# Side-chain substitutions in an antibody Fv modelled against a DUF5348 protein

The target was a DUF5348 domain-containing protein from Bacillota, possibly represented here by a single domain. The site lay mostly on its strands and adjoining loops, and mixed charged with hydrophobic side chains. All structures and binding effects described here were computed, and none was measured.

Target sequence: MMRRGVEMRYDSQQDRWVVVLGNREYGLHCGEYFQLLVGKTNIACRLELDSEWYVIMQDVRLNLKIQETYRVII

Starting Fv: VH: EVQLVQSGAEVKKPGSSVKVSCKASGGSFRDHVTSWVRQAPGQGLEWMGGYIPIIDKANYAQKFQGRVTITADESTSTAYMELSSLRSEDTAVYYCARSLEPSEDDPNRPIYAFGYWGQGTLVTVSS VL: DIQMTQSPSSLSASVGDRVTITCRASQSVRINLNWYQQKPGKAPKLLIYDADTLHSGVPSRFSGSGSGTDFTLTISSLQPEDFATYYCQQHLSLPRTFGQGTKLEIK

The two are predicted to dock like this:
């Protein structure tokens, strides 16, 4: 069974959230849109940074936990 | 050494489109973001957008969304920028720019700096 | 959009002078800031990336510092070939944005 989407994780050396694509990485910019996978649901969001990293999902802010890995469609 | 060679200068009428090419020689195309930056006469630099080969996606500055299309042909290492509905204020030199090569110690990590630039393509929009 | 404001907009200096150019971001870009040099009729050249990393082949008289919102480009002993326009650029947020430029002229 193939897992949906790709991994998104925090890279502390770059201080940037990266999307893992096989053995390569793509570093996200603030203002970039992607879909966050929650169960079987895709939720459109935008990456942002103030004192903390977060995503805006519709009208709701969700702070990202830098120790967690997320699944996304980019 | 990586070199970026752009297509020649163009003179266009308002309302038309222009497509500028940027051929890269040397280096790996797939590991680098190719961006387009323009500079109106006597003005500063303005980022228009970029193409990210590894995810096959273009990002655009909102100012140009709907008028600009950035594409690439990886087999020929050529990037393209097409700007439609041209106006006189689109008169500018258009540069392609490419990111630095990833470090040999971490070859999968891109660098987000424009280390290579084309020679520029003057696009003049006049009636 | 993150606005990048350079200071000064222009300056005159003599060969041998120490020159400092500043760049301020409207919000934190952490270390995601590059410096470019541009001479008339030429494409920009990368000098410094990620705030303080000197690009290969760039003379060591160029240095960068700063993080967050305030950044500095320093030329320790100005040479004749350094008269140009200098641009900072942030790459944390889309759209990537440049400062308005600082023109460095011969006194």

Numbering runs sequentially along each chain. Binder residues carry the prefix VH or VL, and unprefixed residues belong to the target. Initially, CDR-H2 covered Leu21 and Tyr26, CDR-H3 reached Asp11 and Glu25, and VL engaged Asp15, Arg16 and the stretch around Cys30. Each variant was built on, and compared with, the best design so far, termed the baseline.

## 1. VH I55V and VL L94S

Combining VH I55V with VL L94S was predicted to cause a large regression. VH Ile55 had rested on Leu21, Tyr26 and Ile74, while VL Leu94 lay against His29 and Glu32 and shared a backbone hydrogen bond with Cys30. Both substitutions removed hydrophobic surface, and no reliable complex emerged.

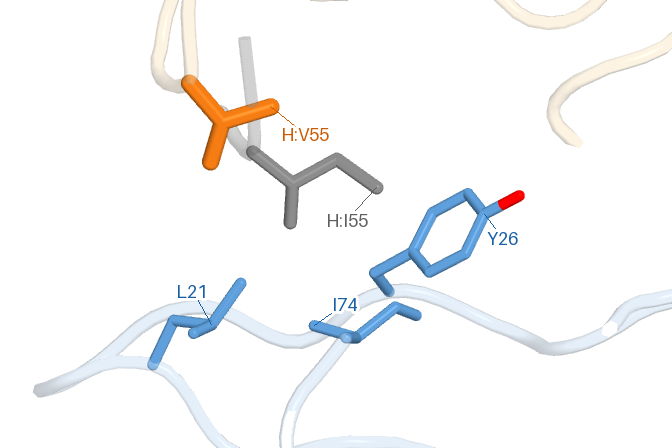
VH I55V near Leu21, Tyr26 and Ile74, with the variant laid onto the earlier pose (old side chain gray, new orange, target residues blue). Each close-up shows one of several predicted models, with close polar atoms joined by dashes; the text counts only contacts that most of the models share.

## 2. VH I55V and VH Y112H

The VH I55V/Y112H variant was expected to bind better and became the baseline. VH Val55 retained only Leu21. VH His112 stayed against Arg16 and Gly27 but lost the tyrosine's hydrogen bond to the Gly27 backbone. Meanwhile, VH Val33 and VH Pro110 gained Tyr26, and VH Lys57 gained Ile74, so smaller side chains may have let the loops settle. Valine's tolerance here cast suspicion on VL L94S in variant 1.

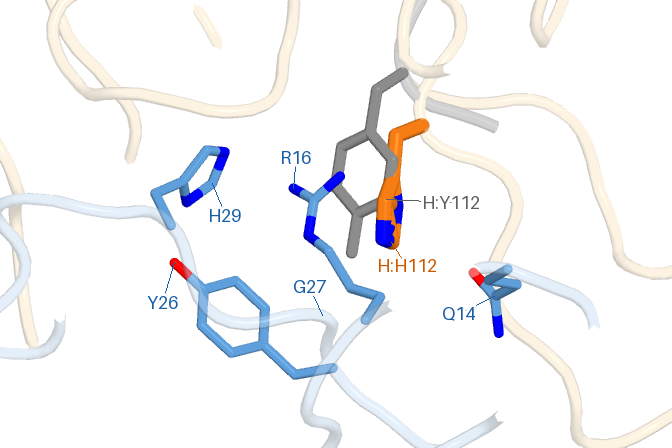
VH Y112H beside Arg16, Tyr26 and Gly27.

## 3. VL R30T and VL S93P

The VL R30T/S93P variant showed much poorer predicted binding. VL Arg30 had formed a salt bridge with Asp15 and leaned on Leu49, whereas VL Ser93 only grazed His29 and Cys30. The pose changed, and neither replacement held a stable contact. Threonine lacks arginine's reach and charge, and proline may have distorted CDR-L3.

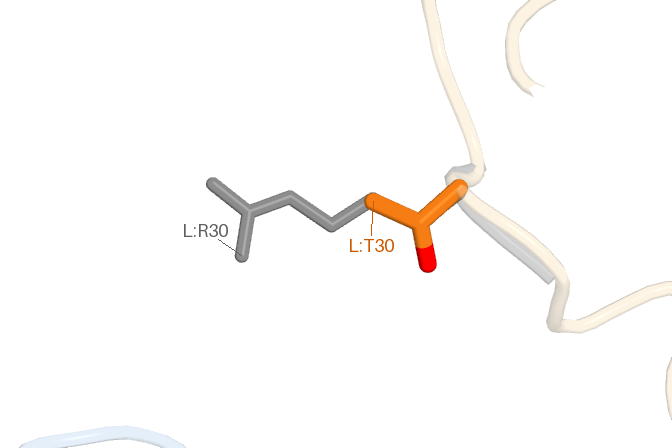
VL R30T, with the old binder laid onto the new pose and no target residue close enough to draw.

## 4. VH I52P and VL L92W

The computed verdict on VH I52P with VL L92W was strongly detrimental. VH Pro52 lost isoleucine's contact with Tyr26. VL Leu92 had fitted against Cys30, Leu49 and Trp53, with a backbone hydrogen bond to Cys30. In a different pose, tryptophan instead met Val18 and Glu25 through Gly27, perhaps because it was too large for the original niche.

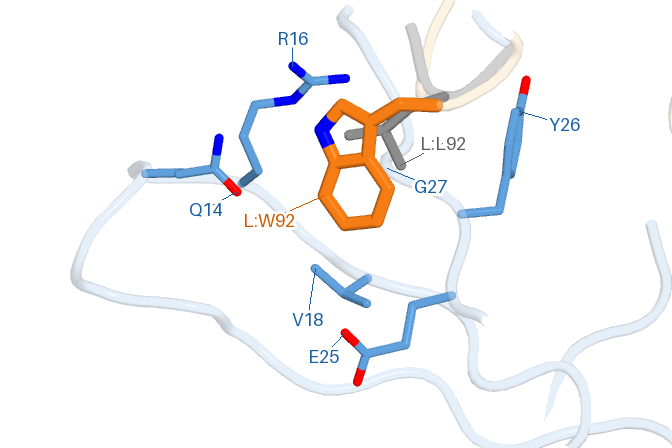
VL L92W near Val18, Glu25, Tyr26 and Gly27, with the old binder laid onto the new pose.

## 5. VH I52Y and VH I54F

The modelled affinity of VH I52Y/I54F came out behind the baseline. VH Tyr52 kept Tyr26, and VH Phe54 extended from Leu21 to Arg24 and Tyr26. However, VH Val33 and VH Pro110 both left Tyr26, suggesting that the added rings crowded this patch.

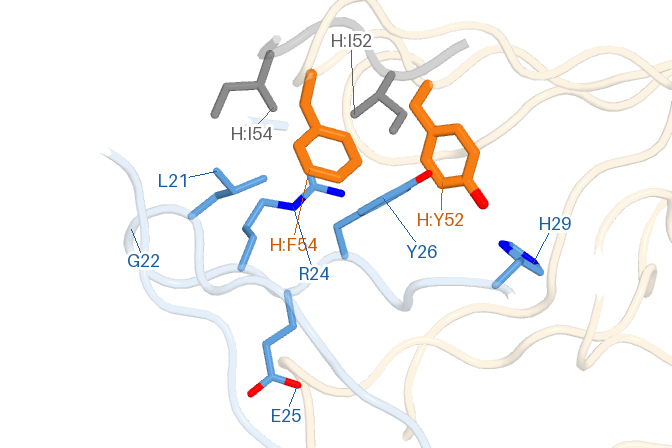
VH I52Y and I54F around Leu21, Arg24 and Tyr26.

## 6. VH H112E and VL S93V

In the model, VH H112E with VL S93V seemed highly unfavorable to binding. No dependable pose was found. Although glutamate might have paired with Arg16, it removed the ring that had lain against Arg16 and Gly27. The branched valine in CDR-L3 could also have contributed.

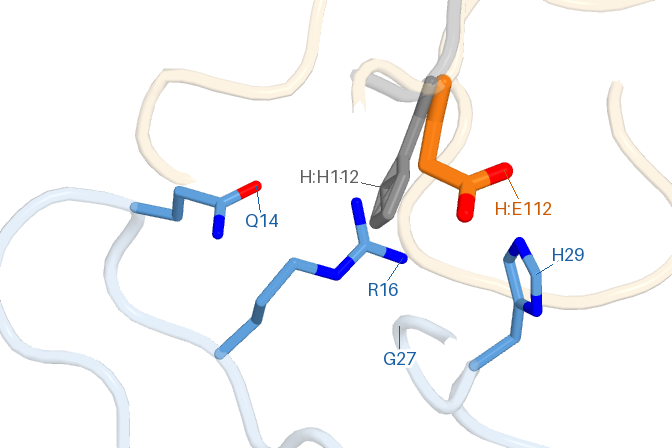
VH H112E near Arg16 and Gly27.

## 7. VL L94S and VL R96K

VL L94S/R96K marked a large predicted step backward. The substitutions removed the leucine covering His29 and Glu32 and the guanidinium hydrogen-bonded to His29. As with the earlier VL L94S variant, the Fv could not be placed confidently, which suggested a need for hydrophobic bulk at VL position 94.

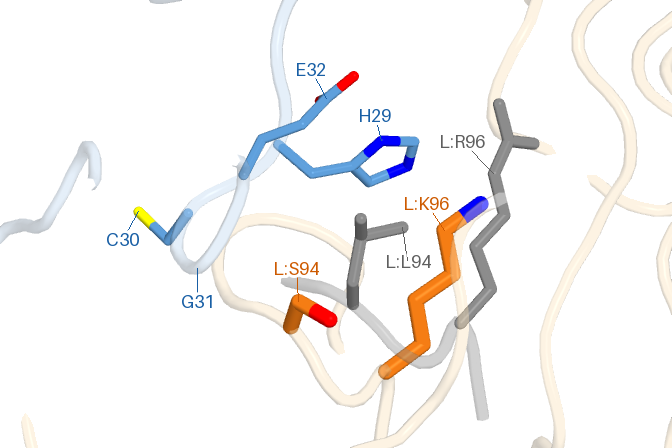
VL L94S and R96K beside His29, Cys30 and Glu32.

## 8. VH D106N and VL S93I

The VH D106N/VL S93I variant was expected to bind less well. VH Asn106, like the aspartate, only brushed Gln13, while VL Ile93 made fuller contact with Cys30 than serine had. These contacts did not explain the decline.

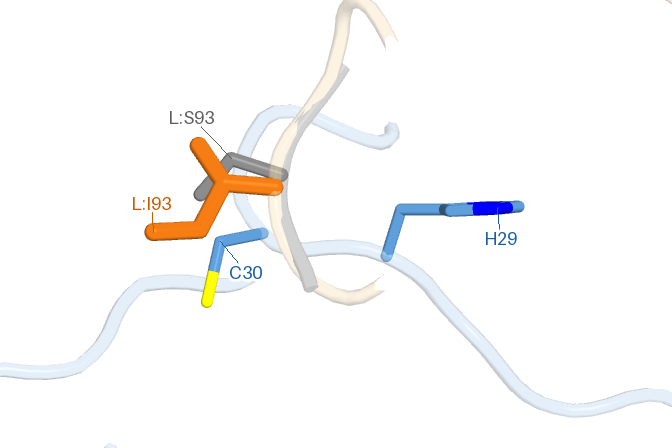
VL S93I next to His29 and Cys30.

## 9. VH I54F and VH K57F

The VH I54F/K57F variant showed far weaker computed binding. VH Lys57 had formed a salt bridge with Glu32 and a hydrogen bond to the Tyr33 backbone, neither of which a phenyl ring can supply. The Fv docked differently, with VH Phe54 on Val38 and Ile43 and VH Phe57 on Val60 and Leu62.

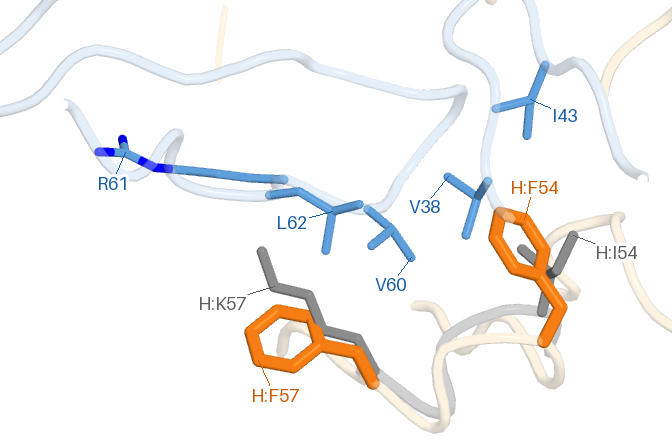
VH I54F and K57F near Val38, Ile43, Val60 and Leu62, with the old binder laid onto the new pose.

## 10. VH K57V and VL S93F

VH K57V with VL S93F was predicted to be detrimental. VH Val57 scarcely reached Glu32 or Ile74, while VL Phe93 picked up Cys30 and Leu49. The pose shifted, drawing VH Val33 and VH Pro110 off Tyr26. New contacts apparently failed to compensate for these losses and the missing salt bridge.

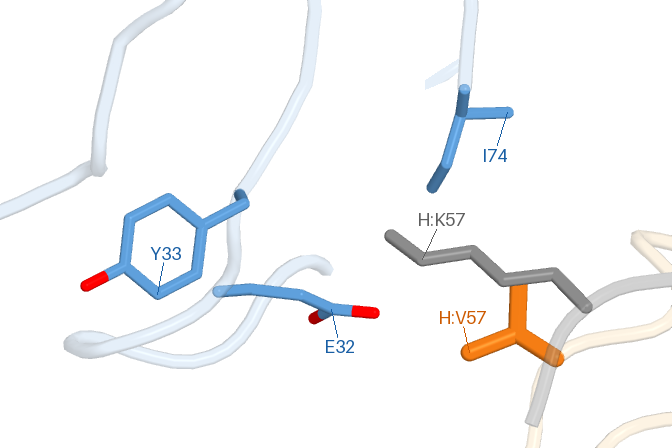
VH K57V facing Glu32, Tyr33 and Ile74.

## 11. VH D106Y and VL L94K

The predicted affinity of VH D106Y/VL L94K fell far behind. VH Tyr106 remained marginal at Gln13. VL Lys94 preserved the backbone bond to Cys30 but lost leucine's packing on His29 and Glu32, and the VH Lys57 salt bridge disappeared. A positive charge seemed a poor substitute for leucine, even beside a glutamate.

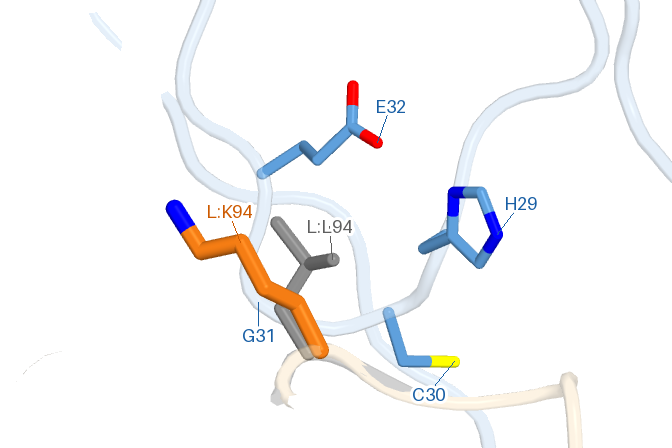
VL L94K near His29, Cys30 and Glu32.

## 12. VH V55G and VH D106F

Together, VH V55G and D106F appeared very unfavorable to modelled binding. No credible complex formed. Glycine removed the side chain touching Leu21 and may have loosened CDR-H2, while phenylalanine put a hydrophobic ring at the interface margin. Their effects could not be separated.

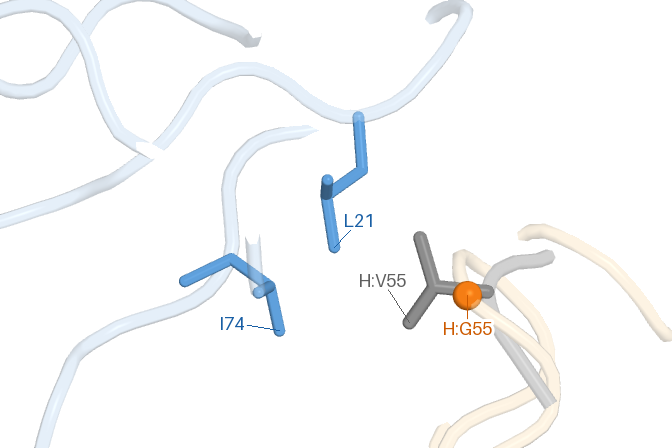
VH V55G near Leu21 and Ile74, with the variant laid onto the earlier pose.

## 13. VH I52F and VH D106N

VH I52F/D106N was a predicted improvement and became the baseline. VH Phe52 spanned both Leu21 and Tyr26, although VH Ile54 left the former and VH Val33 the latter. VH Asn106 again only skimmed Gln13. One added ring may have suited a patch that two crowded in variant 5, though neither substitution was tested alone.

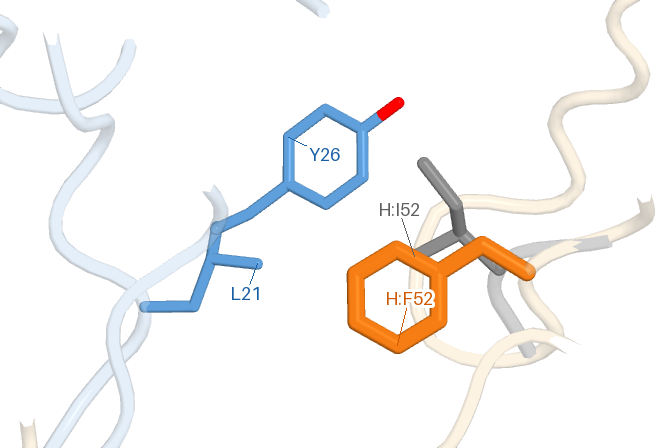
VH I52F against Leu21 and Tyr26.

## 14. VH N108R and VL N32S

The VH N108R/VL N32S variant was expected to bind better, and both substitutions were carried forward. VH Arg108 kept Asn23 and the backbone bond to Glu25, but lost packing on Glu25 and formed no salt bridge. VL Ser32 preserved the hydrogen bond to Arg16. These modest changes offered no clear explanation for the gain.

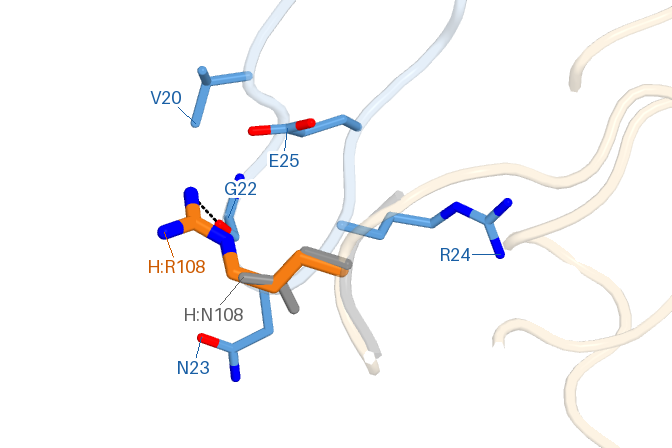
VH N108R near Asn23, Arg24 and Glu25.

## 15. VH V33S and VH R108N

The VH V33S/R108N variant showed better predicted binding and was retained. The restored VH Asn108 regained its packing on Glu25. VH Val33 had been back against Tyr26 in this baseline, but serine made no lasting contact. VH Phe52 exchanged Leu21 for His29, and VH Ile54 took up Leu21 and Arg24. The smaller serine may have given CDR-H2 room to rearrange.

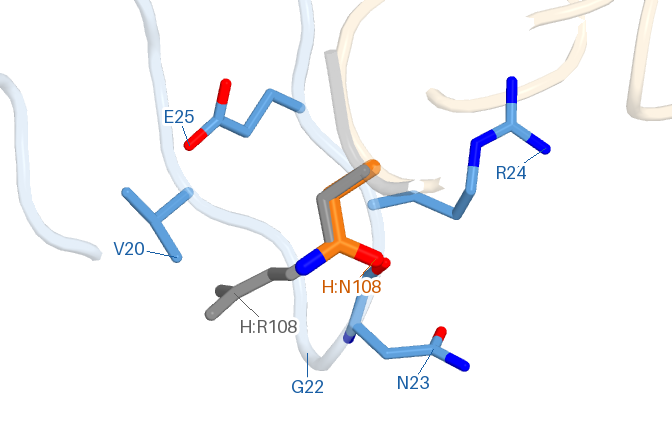
VH R108N beside Asn23, Arg24 and Glu25.

## What the predictions favored

Variant 15 was the best design overall, with a confidently modelled interface and far better predicted binding than the start. It carried VH V33S, I52F, I55V, D106N and Y112H, together with VL N32S.

Final Fv: VH: EVQLVQSGAEVKKPGSSVKVSCKASGGSFRDHSTSWVRQAPGQGLEWMGGYFPIVDKANYAQKFQGRVTITADESTSTAYMELSSLRSEDTAVYYCARSLEPSEDNPNRPIHAFGYWGQGTLVTVSS VL: DIQMTQSPSSLSASVGDRVTITCRASQSVRISLNWYQQKPGKAPKLLIYDADTLHSGVPSRFSGSGSGTDFTLTISSLQPEDFATYYCQQHLSLPRTFGQGTKLEIK

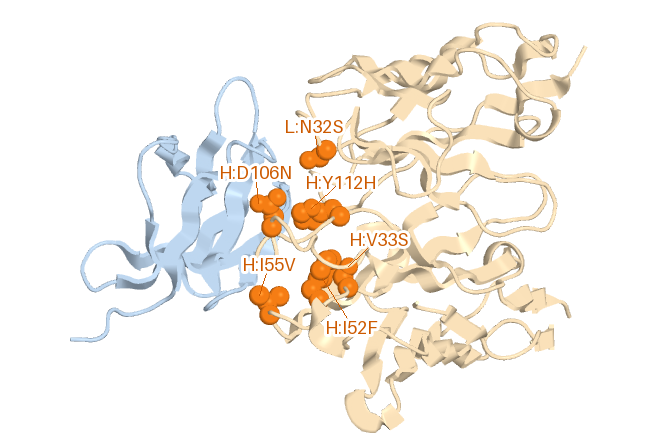
The final complex, with the target pale blue, the binder pale orange and side chains differing from the start as orange spheres.

Because substitutions came in pairs, preferences at single positions remained inferences. The predictions favored hydrophobic cover over Leu21, Tyr26 and Ile74, supplied by one ring at VH Phe52 and the aliphatic VH Ile54 and VH Val55. They also favored VL Leu92 and VL Leu94 flanking Cys30, both with backbone hydrogen bonds to it.

Long basic side chains matched the target's acids: VH Lys57 with Glu32, VH Arg109 with Asp11 and VL Arg30 with Asp15. Arg16 was met by the VH His112 ring and by hydrogen bonds from VL Ser32 and VL His91, while VL Arg96 bonded to His29. VH position 108 kept its backbone bond to Glu25 as either asparagine or arginine.

Changes to avoid, on these predictions, were those found only in weaker variants. They included replacing either CDR-L3 leucine, removing the charge at VH Lys57 or VL Arg30, enlarging VL Ser93, placing aromatic rings at VH positions 54 or 106, and introducing proline, glycine or glutamate at VH positions 52, 55 and 112, respectively.